Designing a minibinder against dTTP/UTP pyrophosphatase

How does a small helical protein cover an oily patch while also satisfying the polar groups around it? This site on the dTTP/UTP pyrophosphatase of Suipraeoptans intestinalis mixes phenylalanine, leucine and methionine side chains with lysines, serines and an aspartate. Burying hydrocarbon is generally favorable, but a polar group that gives up its water needs a new partner.

The target sequence is: MKEDTILQIILASQSPRRRQLLELCGLSFSVRTAPCEEASISQKIRSQTAHLDAYRQADHLTKALSREKALSVFRSFPSDVVIGADTVVVSGDRILEKPGDPKEAEEMLLSLCGITHRVYTGVTLLAPSYDHTFSSFATVEFFKDSPAMRHIICAYLRSGSPMDKAGAYGIQDFGSLMVKSIQGDFYTVVGLPVGLLYQKLLEIPQIHLQTDLQRR

The starting binder, 66 residues long, is: SEEEEDEAELMVAAVLADLLLPHQEKTSQEQIAKHKVLQKELAAQGATPEQAQARFQELFDELQAQ

Modelled complex:
């Protein structure tokens, strides 16, 4: 008798925020570091897409980086489901990734004051008979530059929270104090569009999700 | 006006940031949400910085007592 193989899910990301979002979906998964050269890949994609507006560049960039992260893990686990993801912030004609130091973080946060920007998250799903890459974005508005806003930014910078986040901020911590409004998918701003992701997971042939939807 | 409402919200947010950011590693998402609700209420009431600090400290102490 041939037993069905249960596909294991691997999150190719060390982001605690993405891990928490998958946990909220009731999914059973493991976490692996995605060993890829993000800076080199980012520079290559930015160069290849320099003729496009920043929104289209961010779409290409997050998709490509999410794909390289998923592939880096899938090469070692080609029988499993691997999820890669990447997030950037687009303000005007600039694509903002993680800041390299606190001064860059401050410059990023000040540059976002009083305007709207987009947060893009690209996602790649790889499985033995499935290969899909997509992106999602949301629009975020910061409060205007003011003494109070600068006070909040200064306190946020001292916390160290900006350093592991695109655009130097997140909305699941006190970075949300800088945010006036969000239009679109909240989870895209956090770093993983779990609603869309879950729908795509259901498309994988012979997938067995350990959720209430997969009971018995 | 919208600008006056934004300034009131940001003043209260600055008070919250000073109180809670030193403790953020021990502040849950539920606690953050509760403080954000209080922030909006205090801003709408025209709370002074001193009133806001007292109210945020009271909520912080309540949550620590659980």
């Amino acid at each position: 008798m041939k037993e069905d193989t249960i596909l294991q899910i691997i999150l190719a990301s060390q982001s605690p925020r993405r891990r928490q979002l998958l946990e909220l979906c009731g999914l059973s998964f493991s976490v692996r570091t995605a060993p890829c050269e993000e800076a080199s890949i980012s520079q290559k994609i930015r160069s290849q897409t320099a003729h496009l507006d920043a929104y289209r560049q961010a779409d290409h960039l997050t998709k490509a980086l999410s794909r390289e992260k998923a592939l880096s893990v899938f090469r070692s686990f080609p029988s499993d489901v691997v999820i890669g993801a990447d997030t950037v912030v687009v303000s005007g004609d600039r694509i903002l990734e993680k800041p390299g130091d606190p001064k860059e973080a401050e410059e990023m946060l000040l540059s976002l004051c009083g305007i709207t920007h987009r947060v893009y998250t690209g996602v790649t799903l790889l499985a033995p008979s499935y290969d899909h890459t997509f992106s999602s974005f949301a629009t975020v508005e910061f409060f205007k530059d003011s003494p109070a806003m600068r006070h909040i930014i200064c306190a946020y910078l001292r916390s160290g929270s900006p350093m592991d986040k695109a655009g130097a901020y997140g909305i699941q911590d006190f970075g949300s104090l800088m945010v006036k409004s969000i239009q679109g998918d909240f989870y895209t701003v956090v770093g993983l569009p779990v609603g869309l992701l879950y729908q795509k997971l259901l498309e994988i042939p012979q997938i067995h999700l350990q959720t209430d939807l997969q009971r018995r | 006006s919208e600008e006056e409402e934004d300034e009131a919200e940001l003043m209260v947010a600055a008070v919250l940031a000073d109180l809670l950011l030193p403790h953020q590693e021990k502040t849950s998402q539920e606690q953050i949400a509760k403080h954000k609700v209080l922030q909006k209420e205090l801003a709408a009431q025209g709370a002074t910085p001193e009133q806001a600090q007292a109210r945020f400290q009271e909520l912080f102490d309540e949550l620590q007592a659980q």

Every structure and every effect on binding described here comes from computation, not from experiment.

At the start, the binder's first helix runs from the target's Lys144, Lys180 and Phe143 past its His151 and Leu177 to its Phe174. The following loop and second helix meet the target around Gln172 and Phe174. Each mutant is made from the best design so far and compared with it.

1. The binder's Glu2, in the first helix, forms a salt bridge with the target's Lys180, while its loop residue Gln24 hydrogen-bonds to the target's Ser159 and Ser161 and rests on Phe174. Is a colleague right to expect poorer binding from E2D with Q24E? Yes, predicted binding is weaker, and both mutations are dropped. Asp2 makes no lasting contact. Glu24 bonds to Ser161 and the Phe174 backbone but brings a negative charge near the target's Asp173. Either the shorter reach of aspartate or this repulsion could be responsible.

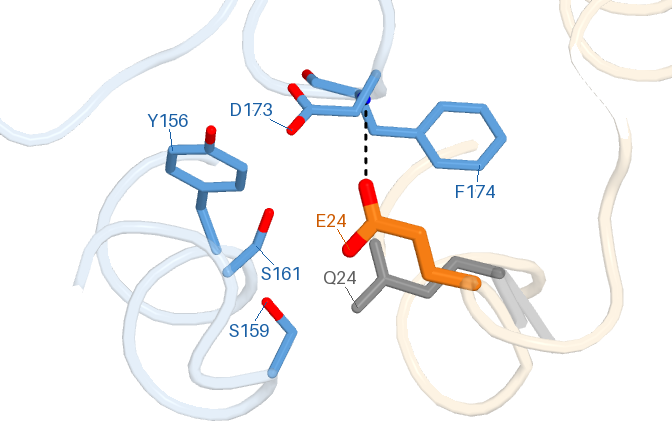
Q24E is shown with the old side chain in gray, the new one in orange, and the target's Tyr156, Ser159, Ser161, Asp173 and Phe174 in blue. Only one of the repeated predictions is pictured each time, with dashes for its possible hydrogen bonds; the text goes by what most predictions agree on, which may be fewer bonds.

2. Lys36, in the binder's second helix, only grazes the target's Ser176, and Phe60, in its third, has no steady contact. Would K36R with F60H be a gain or a loss for binding? A predicted gain, and both are carried forward. Arg36 hydrogen-bonds to the side chain and backbone of Ser176 and lies against the target's Leu177. His60 stays off the interface, so arginine's reach is the likelier explanation, although neither mutation is tested alone.

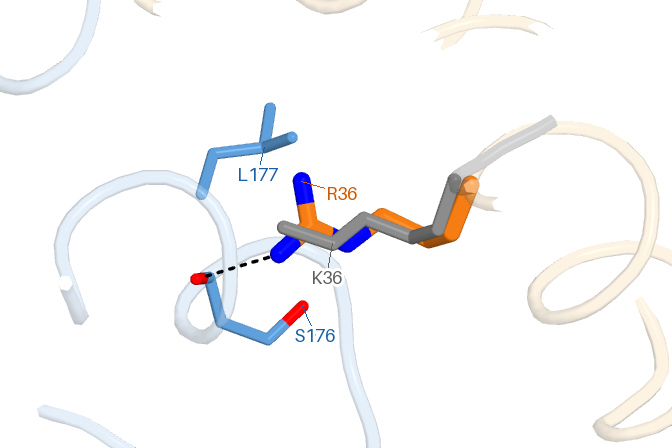
K36R is shown with the target's Ser176 and Leu177.

3. The binder's loop residue Thr27 brushes the target's Phe174. Would T27S tighten or loosen the grip? Likely neither: modelled binding is about the same, and threonine stays. Ser27 has no steady contact, which suggests that the missing methyl group contributes little.

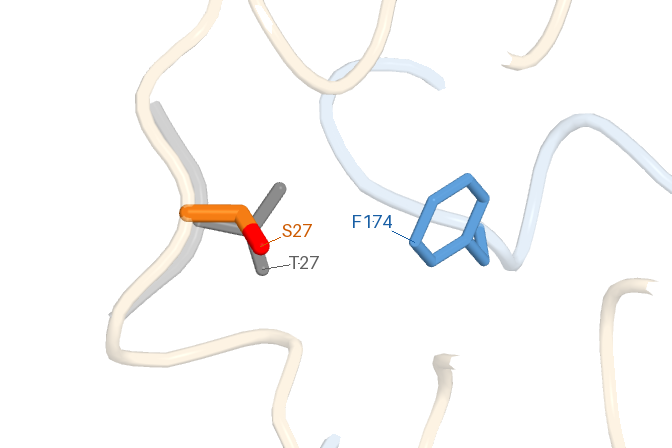
T27S is shown with the target's Phe174.

4. Leu10, in the binder's first helix, sits against the target's Phe143 and Met149, while the binder's Arg36 engages the target's Ser176 and Leu177. Does L10P with R36W weaken or strengthen the association? It greatly weakens the predicted association, and the mutant is discarded. No reliable bound arrangement emerges, so there are no new contacts to read. Proline may disrupt the helix, and tryptophan may be too bulky, but their effects cannot be separated.

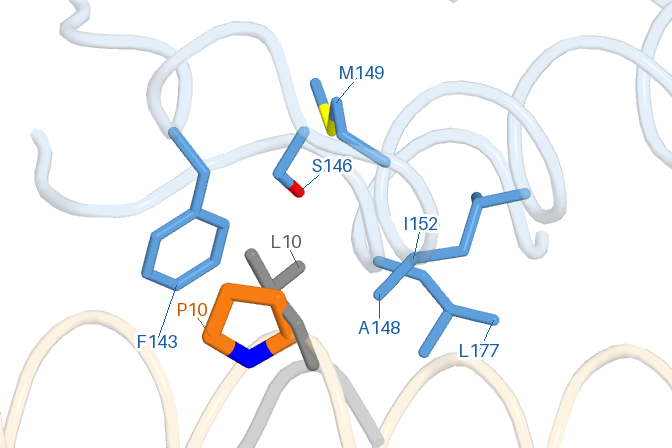
L10P is shown with target residues including Phe143, Met149 and Ile152.

5. In the binder's first helix, Ala17 lightly touches the target's Ala155 and Leu177, and Leu20 leans on the target's Phe174. Which way does affinity move with A17G and L20R? Sharply downward in the prediction, so neither is kept. The binder cannot be placed with confidence. Plausibly, arginine puts a charge where hydrocarbon fits better, or glycine loosens this turn of the helix.

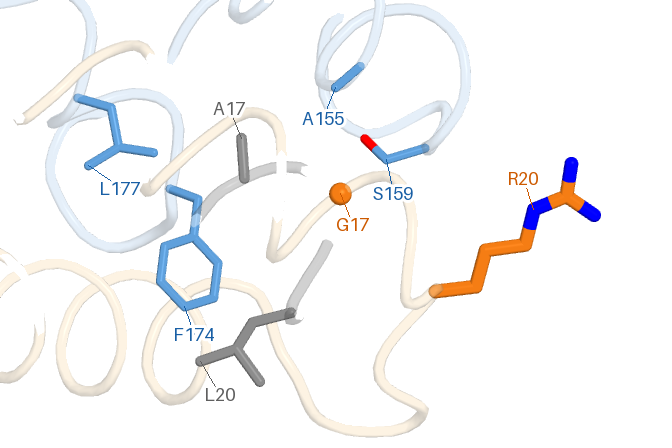
L20R and A17G are laid onto the earlier design's pose, with the target's Ala155, Ser159, Phe174 and Leu177.

6. Leu16, also in the binder's first helix, contacts the target's Phe174 in the best design so far. Does L16I improve complementarity? No, computed binding worsens, and leucine stays. Ile16 touches the target's Phe174 and Leu177, and the binder's Ala17 and His35 gain packing, but its Gln24 loses the hydrogen bond to the target's Ser161. Branching next to the backbone may shift the helix, so added contacts need not mean a better fit.

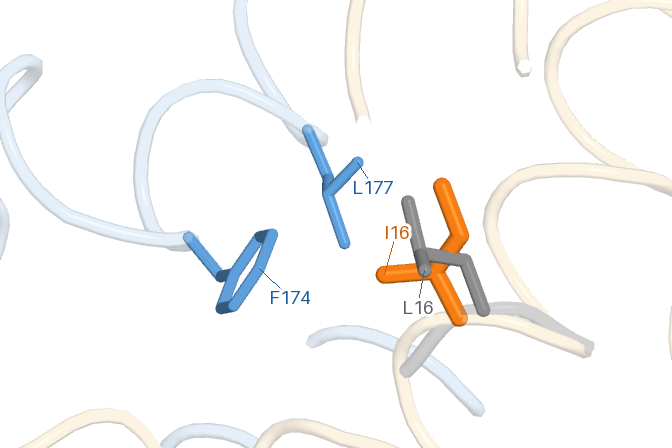
L16I is shown with the target's Phe174 and Leu177.

7. The binder's Glu2 pairs with the target's Lys180, and its Gln29, in the second helix, touches the target's Gln172 and hydrogen-bonds to that residue's backbone. Does E2Y with Q29N bind more poorly, as a colleague suspects? Yes, far more poorly by prediction, and it is set aside. The complex is too uncertain to supply contacts. Tyrosine cannot form the salt bridge, and asparagine may fall short of the backbone.

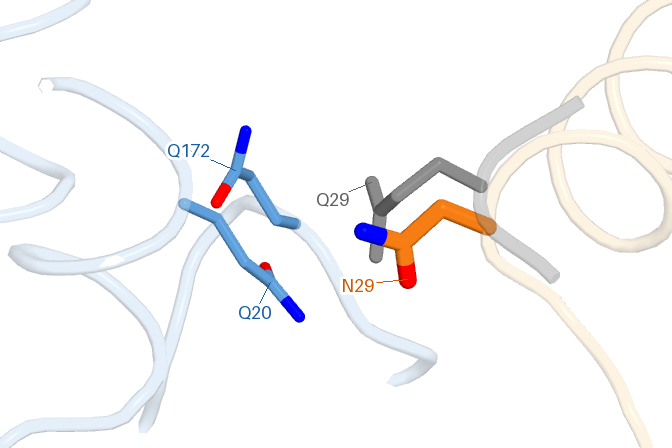
Q29N is shown with the target's Gln20 and Gln172.

8. Ala13, midway along the binder's first helix, rests against the target's Leu177. Would A13G be a gain or a loss? A large predicted gain, and this mutant becomes the best design so far. Gly13 only skims the target's Ile152 and Leu177, so the contacts alone do not explain the result. Glycine usually costs helix stability, but removing the methyl group may let this helix settle more comfortably against the target.

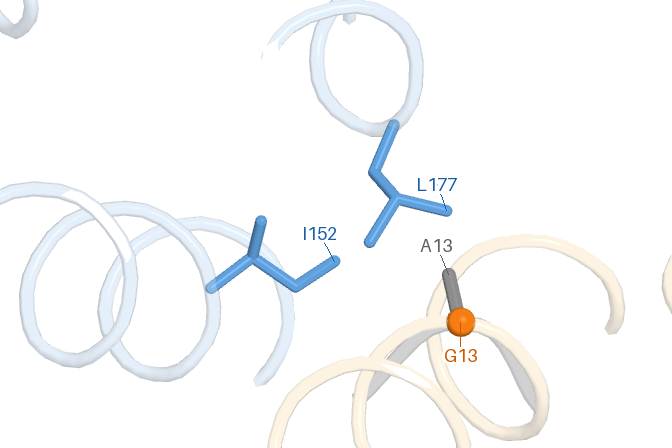
A13G is shown with the target's Ile152 and Leu177.

9. Asp6, in the binder's first helix, lies against the target's Phe143 and Lys180 and forms a salt bridge with the lysine. Would D6Q tighten or loosen the grip? It loosens the modelled grip greatly, so aspartate stays. Gln6 retains only Phe143, while the binder's Glu2 and Glu9 lose their packing against Lys180 and Phe143, respectively. The charge pair probably holds this whole end of the helix in place.

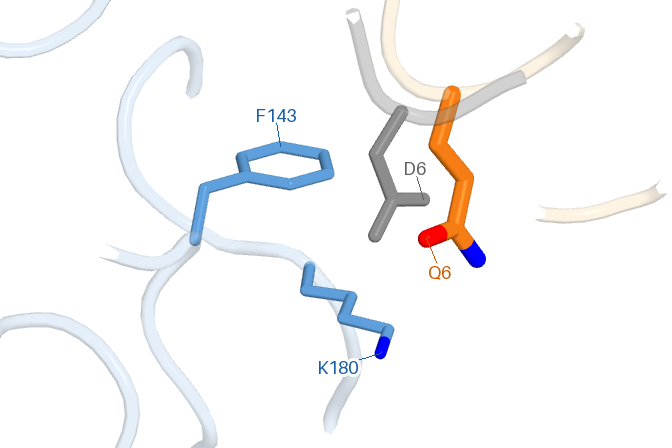
D6Q is shown with the target's Phe143 and Lys180.

10. The binder's Glu9, in the first helix, touches the target's Phe143, and its Arg36 meets the target's Ser176 and Leu177. Does E9N with R36D weaken or strengthen the association? The computed association is much weaker, and both are rejected. Without a dependable structure, the cause is uncertain. Both side chains become shorter, and aspartate cannot donate hydrogen bonds as arginine does.

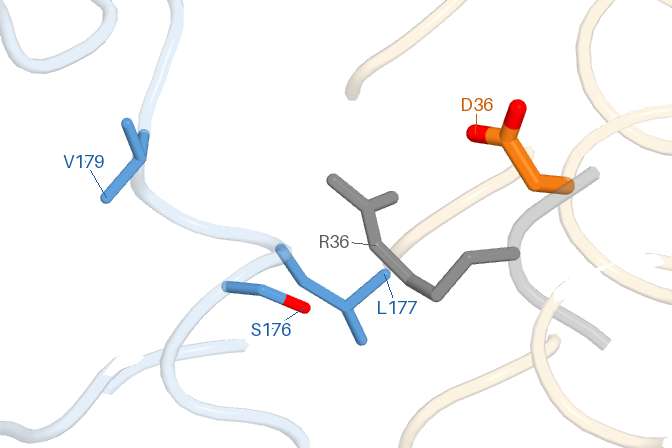
R36D is shown with the target's Ser176, Leu177 and Val179.

11. The binder's Glu2 bridges to the target's Lys180. Its Gln24 now bonds to the target's Ser161 and Phe174 backbone and lies against Asp173 and Phe174. Which way does affinity move with E2D and Q24S? Downward, by prediction, and neither is kept. Asp2 again loses the bridge, and Ser24 retains only packing with Phe174, which the binder's Thr27 now also contacts. Both mutants carrying E2D fare worse, which casts suspicion on the shorter acid without isolating it.

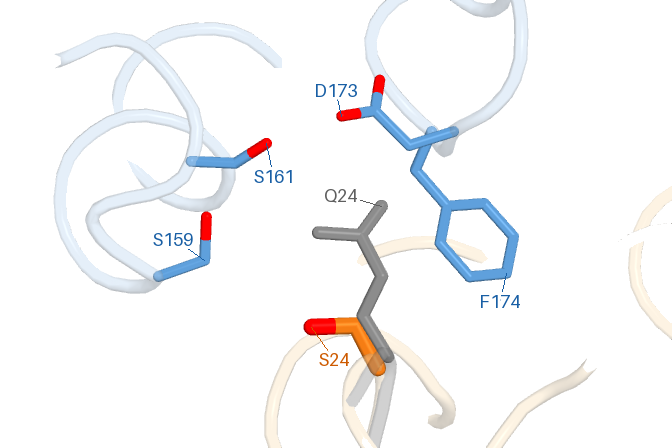
Q24S is shown with the target's Ser159, Ser161, Asp173 and Phe174.

12. The binder's Arg36 hydrogen-bonds to the target's Ser176 and presses against Ser176 and Leu177. Does R36L improve complementarity? No, predicted binding is essentially unchanged, and arginine stays. Leu36 contacts the target's Phe174 and Leu177, and the binder's Leu16 and Gln39 also reach Leu177. Nonpolar packing appears to make up for the lost hydrogen bonds.

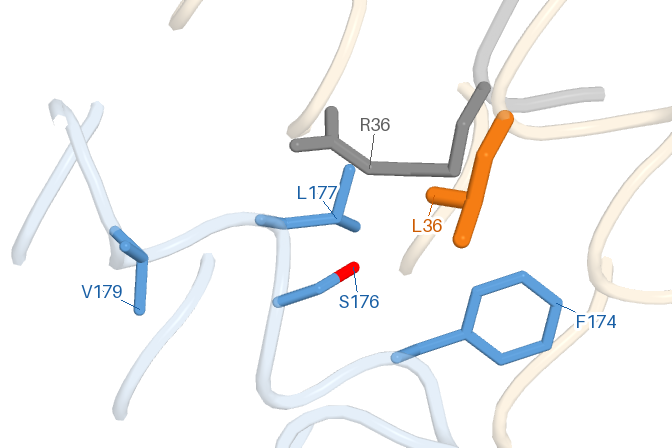
R36L is shown with the target's Phe174, Ser176, Leu177 and Val179.

13. Thr48 sits in a binder loop with no steady target contact. Is a colleague right that T48S binds more poorly? No, computed binding is comparable, and threonine is retained. Ser48 is also away from the interface, where so mild a change would be expected to matter little.

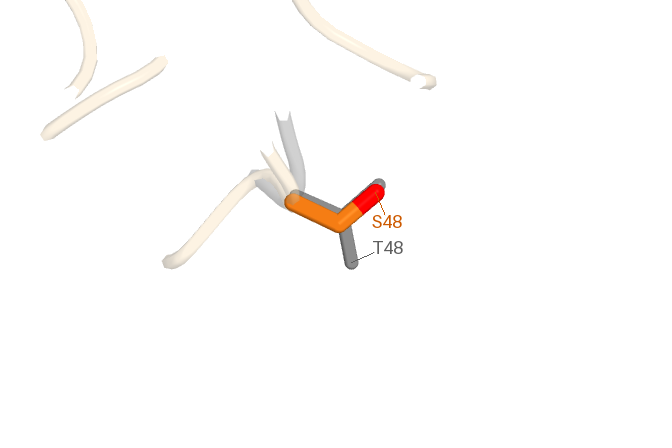
T48S is shown with no target residue near enough to draw.

14. In the binder's first helix, Leu10 meets the target's Phe143 and Met149, and Leu21 meets the target's Ala155, Tyr156 and Phe174. Would L10F with L21Q be a gain or a loss? A large predicted loss, so both leucines stay. The mutant has no trustworthy placement on the target. Phenylalanine may crowd one nonpolar patch, or glutamine may be too polar for the other.

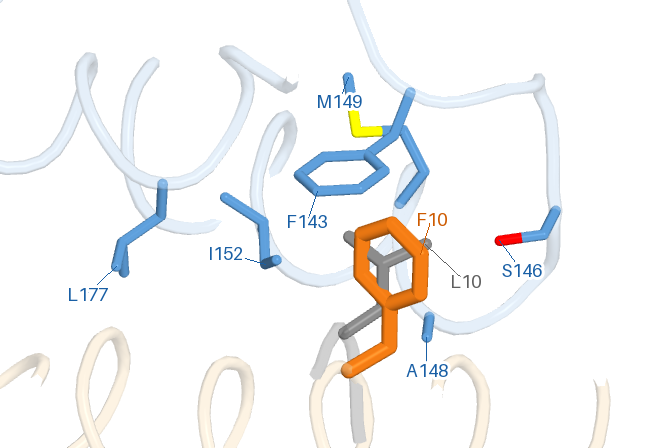
L10F is shown with target residues including Phe143, Met149 and Ile152.

15. The binder's Gln24 bonds to the target's Ser161 and Phe174 backbone, while its Gln29 now bonds to the target's Gln20 and Gln172. Would Q24T with Q29P tighten or loosen the grip? It tightens the predicted grip, and both are carried forward. Thr24 rests on the target's Ser159 and Pro29 on Gln172, without those hydrogen bonds. The binder's Ala17 gains the target's Ile152 and Phe174, and its Leu16 moves from Phe174 to Leu177. Its Leu21 leaves the target's Tyr156, and its Arg36 loses the bond to the Ser176 side chain. Proline often suits the start of a helix and may help reseat this region, but the credit belongs to the pair.

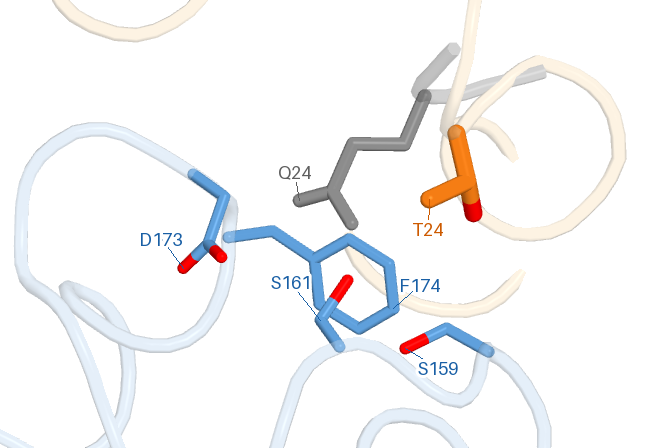
Q24T is shown with the target's Ser159, Ser161, Asp173 and Phe174.

16. The binder's Ala17 fits against the target's Ile152 and Phe174, and its Ile32, in the second helix, against the target's Asp173 and Phe174. Does A17M with I32T weaken or strengthen the association? It weakens the modelled association greatly, and neither is kept. Met17 reaches the target's Ala155, Tyr156, Phe174 and Leu177, while Thr32 keeps isoleucine's partners. Among other shifts, the binder's Leu21 loses the target's Arg158 and Phe174. Methionine may wedge the surfaces apart, and threonine may cover Phe174 less well.

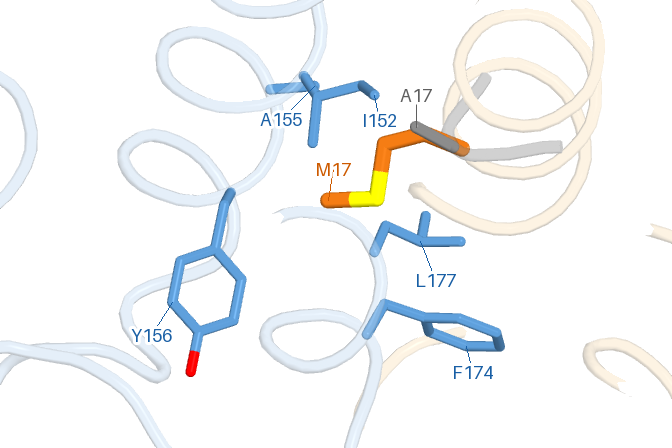
A17M is shown with the target's Ile152, Ala155, Tyr156, Phe174 and Leu177.

17. The binder's Leu10 lies against the target's Phe143 and Met149, and its Gly13 skims the target's Ile152 and Leu177. Which way does affinity move with L10K and G13N? Steeply downward in the prediction, and the mutant is discarded. No convincing complex is found. Lysine would bring charge onto a nonpolar patch, and asparagine would add bulk where even alanine seems too large.

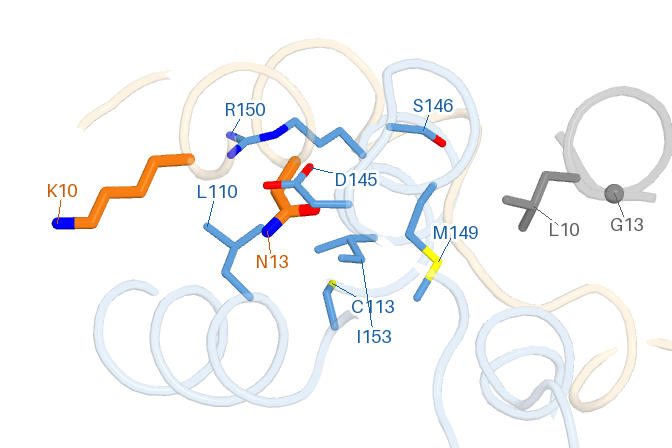
L10K and G13N are laid onto the earlier design's pose, with target residues including Ser146, Met149, Arg150 and Ile153.

The best design overall is mutant 15, which carries A13G, Q24T, Q29P, K36R and F60H. It is predicted to bind far better than the starting binder, and its interface is modelled with confidence.

Its sequence is: SEEEEDEAELMVGAVLADLLLPHTEKTSPEQIAKHRVLQKELAAQGATPEQAQARFQELHDELQAQ

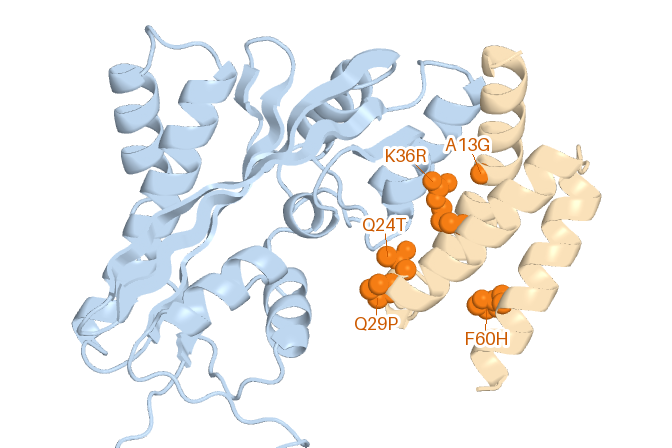
The final complex is shown with the target in pale blue, the binder in pale orange, and the side chains that differ from the start as orange spheres.

What does this target want from a binder? The predictions favor an acidic start to the first helix, with Glu2 and Asp6 facing the target's Lys180 and Glu3 facing its Lys144. The evidence is clearest for Asp6. Further along, they favor binder leucines at 10, 16, 20 and 21, together with Ile32, to cover the target's Phe143, Met149, Phe174 and Leu177. Between these, the binder does best with small residues, glycine at 13 and probably alanine at 17. Its Asp18 bonds to the target's His151 but is never varied.

Beyond that helix, the predictions favor the binder's Thr24 and Pro29 as a pair, and either arginine or leucine at 36 to reach the target's Leu177. They argue against replacing the acid at 6 with glutamine or putting isoleucine at 16. Less certainly, because the mutations come in pairs, they also warn against shortening or removing the acid at 2, adding bulk at 17, placing proline or an aromatic ring at 10, using tryptophan or aspartate at 36, and introducing polar or charged side chains into the nonpolar face.